Designing an antibody against a FaeA/PapI family regulator

The target is the FaeA/PapI family transcriptional regulator from Enterobacter roggenkampii.

Target sequence: MEVLVLQPEKYKSNNTDIGKSEMHKRNIYEQLLNLCSPVIFPPPPYDLWVKTRDIADKCNISIYSARLYLLELESDGKIMCSHQIVNNSLRWYPKMQF

Starting antibody Fv, with heavy (HC) and light (LC) chains each numbered sequentially: VH: QVQLQQSGAELMKPGASVKISCKSTGYTFTRQFMEWIKQRPGHGLEWIGEIFAGSGFTNYNEKFKGKATFTADTSSNTAYMQLSSLTFEDSAVYYCARVNLSKDQPGLEYWGQGTSVTVSS VL: DIVMTQSPSSLSASLGGRVTITCKASQDIHKVLGWYQHRPGKGPRLLIHYANSLQPGIPSRFSGGGSGRDYSFNISNLEPEDIATYYCLQQELRSTFGGGTKLEIK

In silico complex, binder last:
Amino acid sequence: MEVLVLQPEKYKSNNTDIGKSEMHKRNIYEQLLNLCSPVIFPPPPYDLWVKTRDIADKCNISIYSARLYLLELESDGKIMCSHQIVNNSLRWYPKMQF
Amino acid sequence: QVQLQQSGAELMKPGASVKISCKSTGYTFTRQFMEWIKQRPGHGLEWIGEIFAGSGFTNYNEKFKGKATFTADTSSNTAYMQLSSLTFEDSAVYYCARVNLSKDQPGLEYWGQGTSVTVSS
Amino acid sequence: DIVMTQSPSSLSASLGGRVTITCKASQDIHKVLGWYQHRPGKGPRLLIHYANSLQPGIPSRFSGGGSGRDYSFNISNLEPEDIATYYCLQQELRSTFGGGTKLEIK
Repeated sequence: MEVLVLQPEKYKSNNTDIGKSEMHKRNIYEQLLNLCSPVIFPPPPYDLWVKTRDIADKCNISIYSARLYLLELESDGKIMCSHQIVNNSLRWYPKMQF
Repeated sequence: QVQLQQSGAELMKPGASVKISCKSTGYTFTRQFMEWIKQRPGHGLEWIGEIFAGSGFTNYNEKFKGKATFTADTSSNTAYMQLSSLTFEDSAVYYCARVNLSKDQPGLEYWGQGTSVTVSS
Repeated sequence: DIVMTQSPSSLSASLGGRVTITCKASQDIHKVLGWYQHRPGKGPRLLIHYANSLQPGIPSRFSGGGSGRDYSFNISNLEPEDIATYYCLQQELRSTFGGGTKLEIK
């Protein structure tokens, strides 16, 4: 079976909202894409997904803020969460957009 | 100004269930976690878990899975914790708490006043 | 989960003295640790966040430090209002309190 390599869509703000939260979410999404490059379908096992600590460090934010924004991105339908602790972290992976 | 106002003290029988409320004012309820903490006399503080009201995401201390259930009502900015199948060990003061998101590396700066639950025959 | 080992479980010290409390994490928590005070009849209060950052309004006689797995908390020039139980809390992964340290002034 051939592995499909898909480029997830870039995150976009839906309106003129320029709040601090939206800037952090955009940066986090872009760093997640970079850490997962190339994004593949079907996704790899959870232990190969990105750790919350990796995002926090890459974006230079607290792990609390990273987790908060990552959950918002999942709620927006942009990324996936393992919803379980895998090797000492929740895990994150981009969601394919149609 | 952030305030967390909890429901009043509860006197309960073993085997019953109780639901504790925590109403949040002065901050964005749906965009932050609410933390729940148990203070049992003689046993210190224990983290029970948390809920992210915006999505309903919950994260429980394994010790409290099956004991505690978190919900949130975004229309009233109120988080809830239900404790089921109460035993004497559930007698404690229960706190809700939140961080201050304006801090770069925050800790639990905001605390409710506590809700005393007493389980007695 | 991350286990926090707090020492000592209790201690007694003189007014004007100095005490040290330690917390050791079972893994690296990257300084994501706070120190909390719980006085009798009052709710818990955050004193120090991010291992060593003093909260506004907290006297400078309270201090914290450490990194990795090993953290310390100090109170100098002890005053009667410092009678309390003190806790560390890690928030790197879920959250875990230390067992607490009951401080008495003799």

All structures and binding outcomes here are computed predictions, and none has been measured.

The first mutant, HC F52→L + LC H30→Y + LC Q91→E, outperforms the start in silico and becomes the working design. In CDR-H2, the smaller leucine rests on target L68, where phenylalanine lay against L71 and E72. LC Y30 keeps the histidine's contact with target R53, and LC 91 still only grazes target I63. Nearby, LC Q27 gains packing with target N88, and LC E92 with target I63. No single mutation can take the credit.

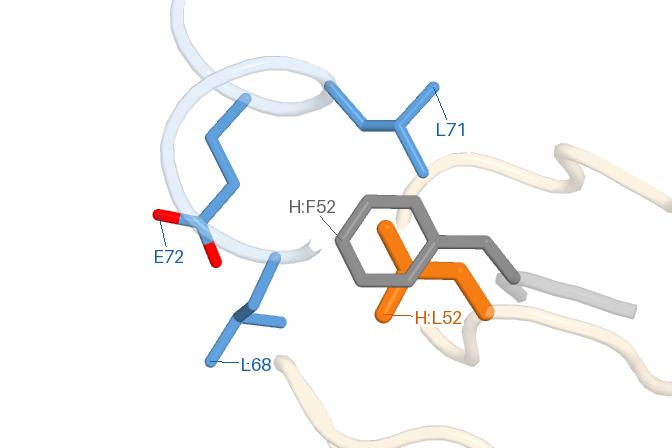
HC F52→L beside target L68, L71 and E72, with the old side chain gray, the new one orange and target residues blue. In every panel, a dashed line is a polar contact in that particular model; a bond that most other predictions lack is treated as absent in the text.

With HC F33→Q + HC L52→V + LC Q27→S, predicted binding is far weaker. The HC F33 ring in CDR-H1 spans target Y64, R67, L68 and L71, while glutamine reaches only Y64. LC S27 lets go of target N88, although HC V52 adds target L71. Uncovering a largely hydrophobic helix face is a likely cost.

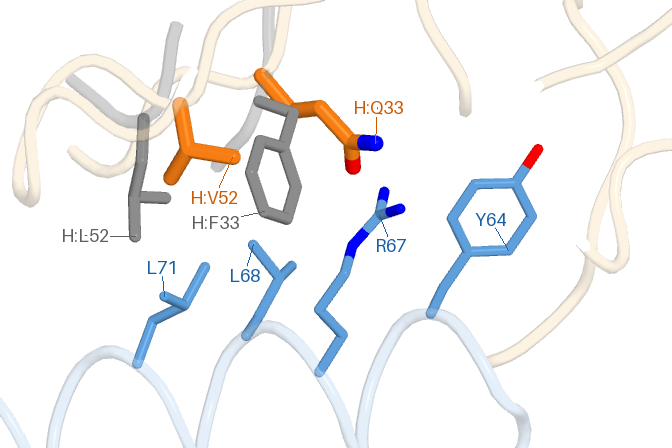
HC F33→Q + HC L52→V with target Y64, R67, L68 and L71.

HC F57→W + LC E92→L + LC L93→Y underperforms badly in silico. The mutant cannot be placed reliably, so its contacts are unknown. In the working design's CDR-L3, LC E92 forms a salt bridge with target R53, which leucine cannot do, and LC L93 fits against target I85 and N88, where tyrosine may be too bulky.

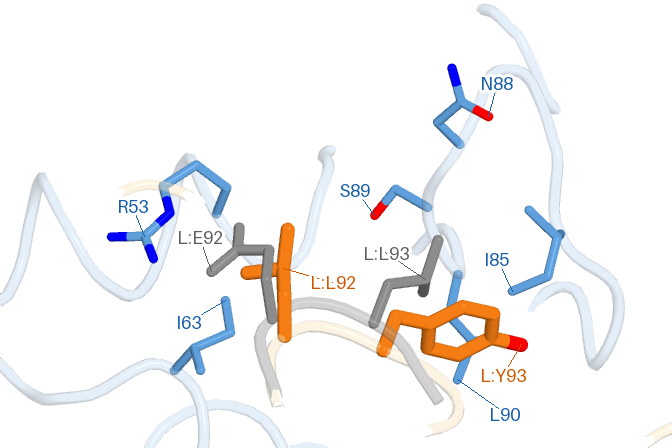
LC L93→Y + LC E92→L laid onto the earlier pose, near target R53, I85 and N88.

LC E92→R alone makes predicted binding much weaker. It puts a positive charge where glutamate paired with target R53. No dependable pose emerges, but losing the salt bridge and facing a like charge is a plausible explanation.

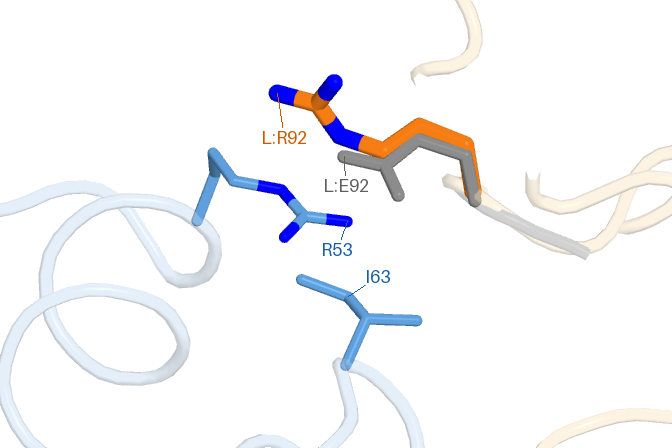
LC E92→R laid onto the earlier pose, with target R53 and I63.

Predicted binding drops sharply for HC F57→R + HC D104→F + LC V32→A. In CDR-H3, HC 104 trades hydrogen bonds to target S62 and S65 for packing on H24, and LC A32 scarcely reaches target I63. The antibody shifts, separating HC L101 from target Y64. A new salt bridge between HC R57 and target E74 evidently cannot compensate.

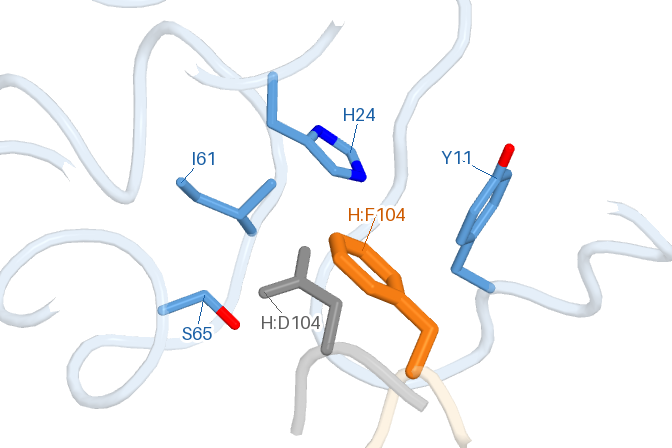
HC D104→F near target H24 and S65, with the old binder laid onto the new pose.

HC S55→T + HC Q105→N + LC V32→I underperforms in silico. These conservative changes look harmless locally: HC T55 gains target E72 and S75, HC N105 stays marginal, and LC I32 keeps target I63. Elsewhere, however, HC L52 leaves target L68 and HC D104 loses its hydrogen bonds to target S62 and S65, which may explain the decline.

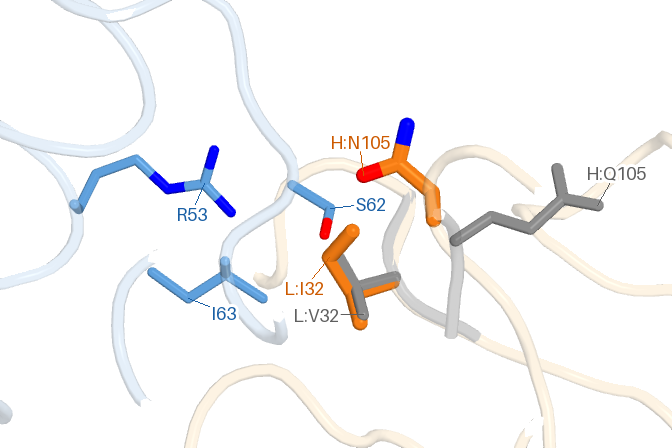
LC V32→I + HC Q105→N with target R53, S62 and I63.

For HC R31→Y + HC S55→P + LC Y50→S, predicted binding is far weaker. HC R31 in CDR-H1 offers a hydrogen bond to target S21 and a salt bridge to E72. Tyrosine merely leans on E72, and the pose moves. The other two positions had no steady contacts, making the lost arginine the leading suspect, though proline could also distort CDR-H2.

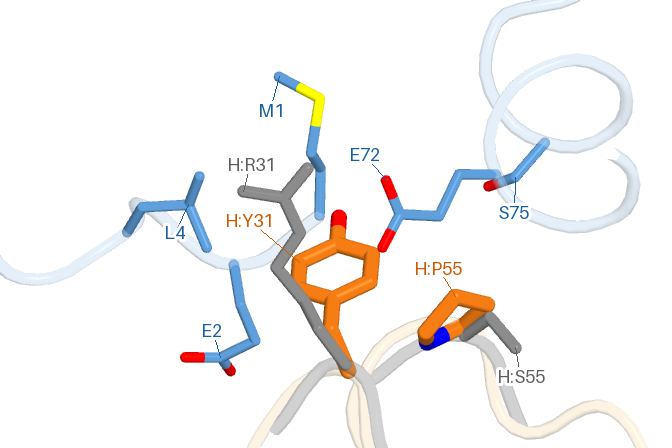
HC R31→Y + HC S55→P near target E72 and S75, with the old binder laid onto the new pose.

HC K103→Y + LC N52→S + LC R94→P gives stronger predicted binding, and all three are carried forward. Only LC 94 steadily touches the target, at I85 both before and after. Its neighbor LC L93 gains a backbone-to-backbone hydrogen bond with target N88, and HC F57 reaches target L90. Proline may hold CDR-L3 in a useful shape, though its effect is not isolated.

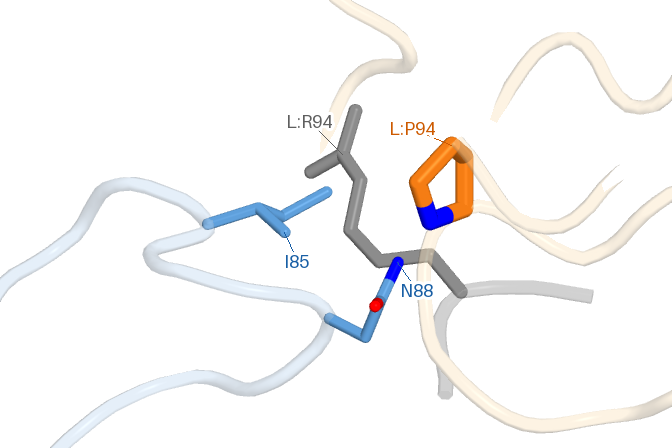
LC R94→P near target I85 and N88, with the old binder laid onto the new pose.

HC F33→A + HC L52→F + HC F57→G falls far below the new working design in silico. There is no trustworthy pose to inspect. HC 52 simply regains its starting residue, so the likelier damage is removing the rings that cover target Y64, R67, L68 and L71 (HC F33) and target L71, H83 and L90 (HC F57).

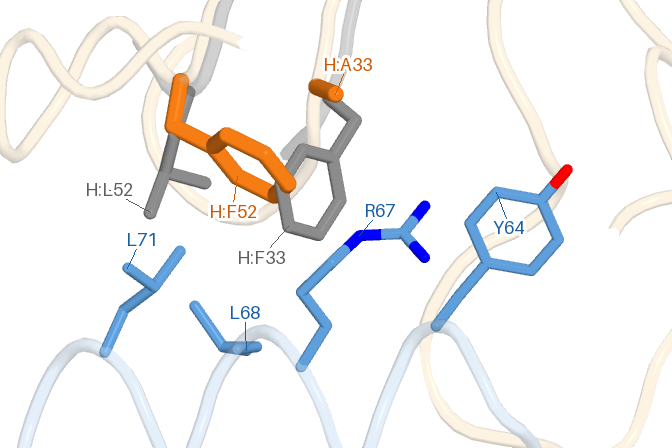
HC L52→F + HC F33→A laid onto the earlier pose, with target Y64, R67, L68 and L71.

Predicted binding is stronger with LC V32→Y, which joins the working design. By now this CDR-L1 valine only brushes target R53. Tyrosine lies against target R53, A56, D57 and I63 and hydrogen-bonds to D57. A long ring with a polar tip seems to suit this mixed surface, even though the pose adjusts and HC F33's packing and LC E91's hydrogen bond with target Y64 are lost.

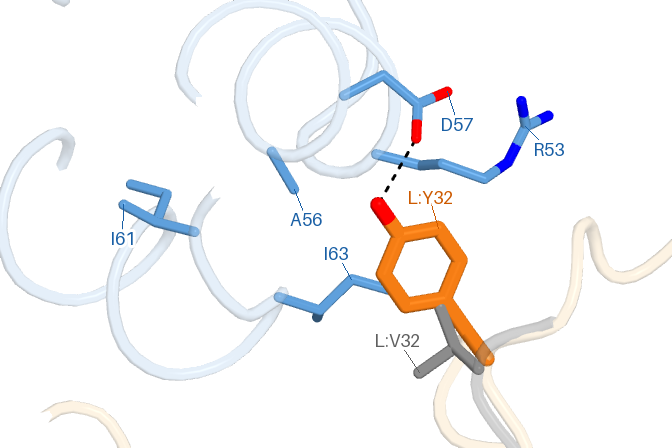
LC V32→Y among target R53, A56, D57 and I63, with the old binder laid onto the new pose.

HC F33→T + HC N100→L + LC L93→R underperforms by a wide margin in silico. Its placement is uncertain, leaving only the old contacts as clues. HC N100 had no steady partner, but threonine removes the HC F33 ring from the target helix. LC L93 sat against target R67 and I85, probably an unwelcoming spot for another positive charge.

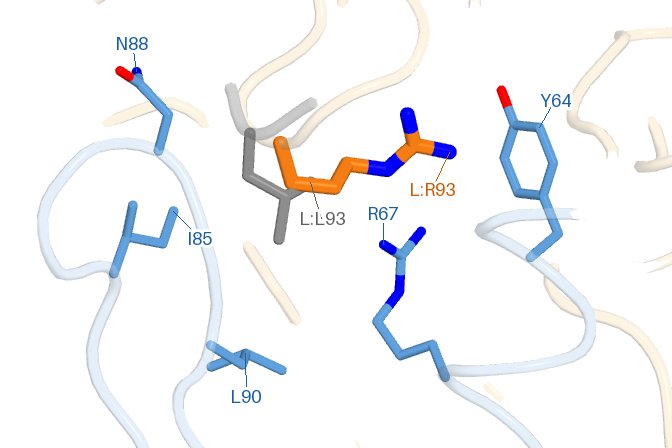
LC L93→R laid onto the earlier pose, near target R67, I85 and N88.

With HC R31→E + LC Y32→W + LC L93→D, predicted binding is much weaker. No convincing complex forms, and each mutation could contribute. HC E31 would face the like charge of target E72, LC W32 lacks the hydroxyl suited to target D57, and LC D93 puts a charge beside hydrophobic target I85.

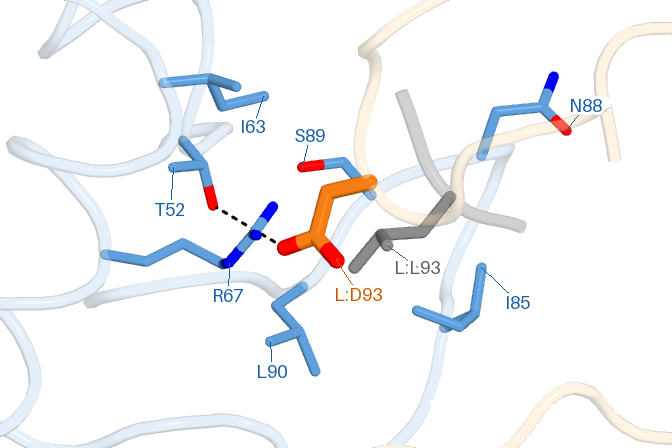
LC L93→D with target R67, I85 and N88.

HC E50→D + HC G107→L + LC Y30→I also underperforms heavily in silico. Without a reliable pose, the reasons are guesses. The shorter aspartate may miss HC E50's salt bridge with target R67, HC L107 may crowd target Y64, and LC I30 has no flat ring to lay against target R53.

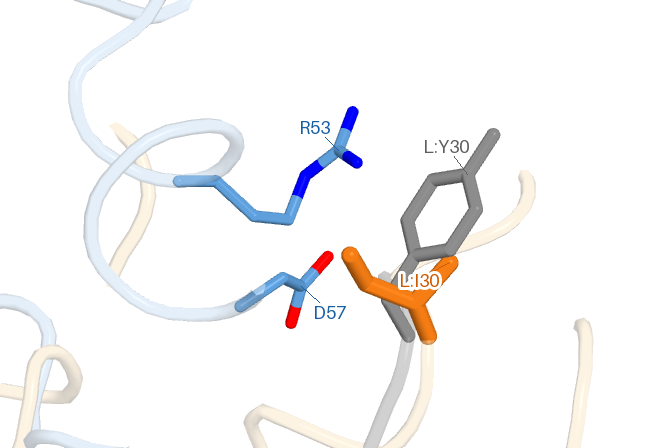
LC Y30→I laid onto the earlier pose, with target R53 and D57.

HC Y27→L + HC N59→T + LC S95→T outperforms the working design in silico and replaces it. In CDR-H2, HC T59 settles against target I85, which asparagine only skimmed, perhaps helped by threonine's methyl group. The other two positions have no steady target contact but could act indirectly. HC D104 also gains a hydrogen bond to the backbone of target S62, and LC E92 a salt bridge with target K51.

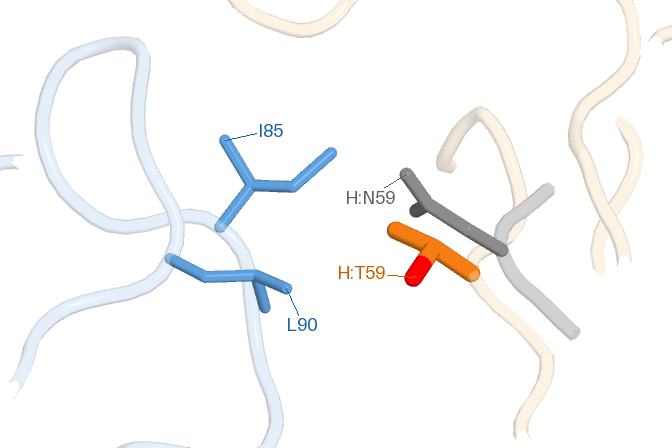
HC N59→T beside target I85 and L90.

HC S102→D leaves predicted binding about the same and is not kept. This CDR-H3 residue's backbone hydrogen bond moves from target T16 to N15, while HC R31 swaps target S21 for the N15 backbone. The exchange appears roughly even.

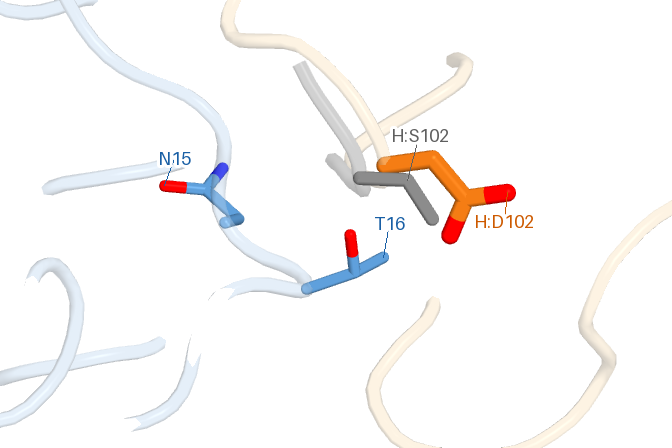
HC S102→D with target N15 and T16.

HC F57→W is about level with the working design in silico, so phenylalanine stays. Tryptophan keeps target L71, H83 and L90 and adds C81. The patch seems to accept a larger ring without rewarding it, which suggests the light-chain changes were the trouble in the earlier mutant containing HC W57.

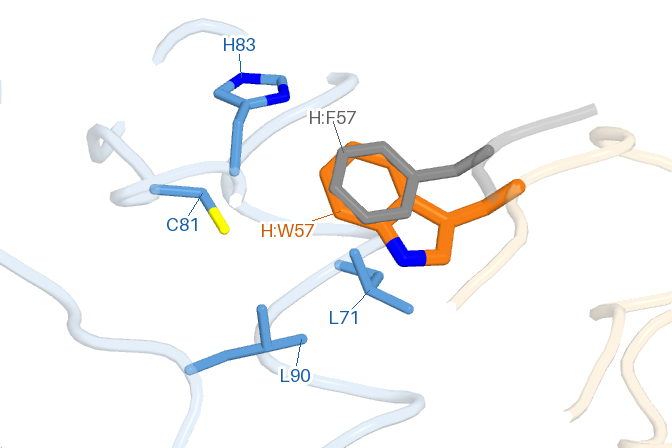
HC F57→W against target L71, C81, H83 and L90.

Predicted binding is far weaker for HC F57→L + HC L101→W + LC E91→W. HC L57 holds target L71 but gives up H83 and L90. In CDR-H3, HC L101 nestled against target Y64, S65 and L68, whereas tryptophan finds no lasting contact, perhaps for lack of room. LC W91 still meets target Y64, but the antibody shifts and loses further packing on target L68 and I85.

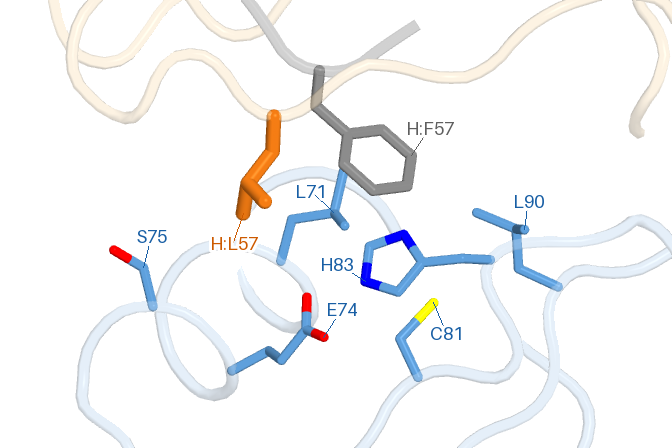
HC F57→L near target L71, H83 and L90.

LC Y30→H + LC Y32→V + LC P94→R, which restores three starting residues, underperforms greatly in silico. LC H30 keeps target R53, but LC V32 retains only target I63, losing the tyrosine's wider packing and its hydrogen bonds to target K10 and D57. LC R94 hardly reaches target I85, and the pose changes. The result agrees with the earlier gain from LC Y32 alone.

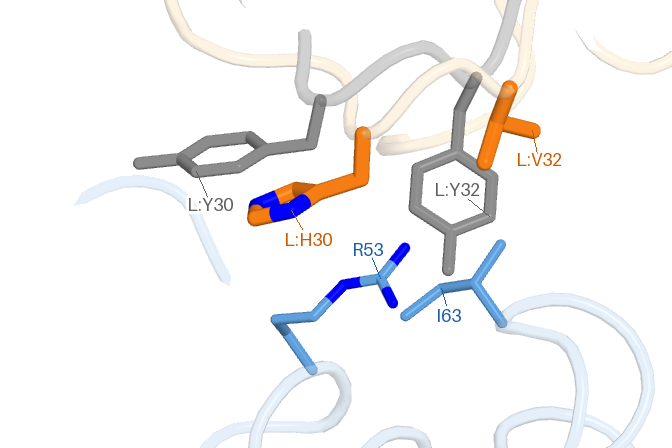
LC Y32→V + LC Y30→H near target R53 and I63, with the old binder laid onto the new pose.

The best design overall carries HC Y27→L + HC F52→L + HC N59→T + HC K103→Y + LC H30→Y + LC V32→Y + LC N52→S + LC Q91→E + LC R94→P + LC S95→T. Its predicted binding is far stronger than the start's, and its interface is modelled with confidence.

Final sequence: VH: QVQLQQSGAELMKPGASVKISCKSTGLTFTRQFMEWIKQRPGHGLEWIGEILAGSGFTTYNEKFKGKATFTADTSSNTAYMQLSSLTFEDSAVYYCARVNLSYDQPGLEYWGQGTSVTVSS VL: DIVMTQSPSSLSASLGGRVTITCKASQDIYKYLGWYQHRPGKGPRLLIHYASSLQPGIPSRFSGGGSGRDYSFNISNLEPEDIATYYCLQEELPTTFGGGTKLEIK

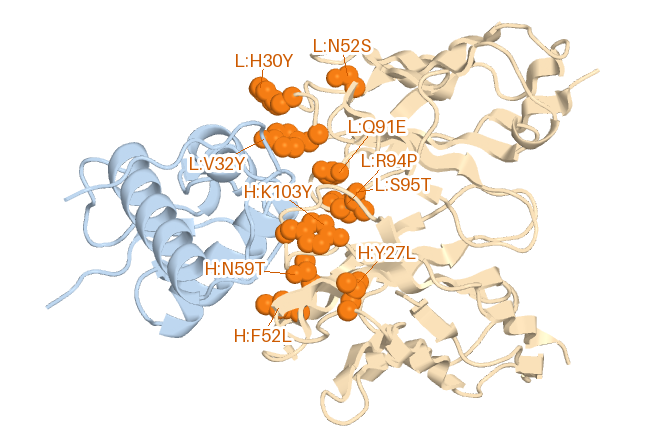
The final complex, with the target pale blue, the binder pale orange and side chains that differ from the start as orange spheres.

Against this target, the predictions favor hydrophobic cover for the helix face bearing Y64, L68 and L71. That means an aromatic ring at HC 33, leucines at HC 52 and HC 101, and phenylalanine or tryptophan at HC 57, extending to target H83 and L90. Alongside, HC T59, LC L93 and LC P94 gather around target I85, while the LC L93 backbone pairs with target N88.

Around that core, they favor matched polar partners: HC R31 for target E72, HC E50 for target R67, HC D104 for target S62 and S65, and LC E92 for target K51 and R53. Tyrosine at LC 32 and glutamate at LC 92 have the clearest support, from single mutations; most other preferences are inferred from combined changes. The predictions argue against reversing those charges, stripping the rings from HC 33 or HC 57, adding bulk at HC 101, and placing a charge at LC 93.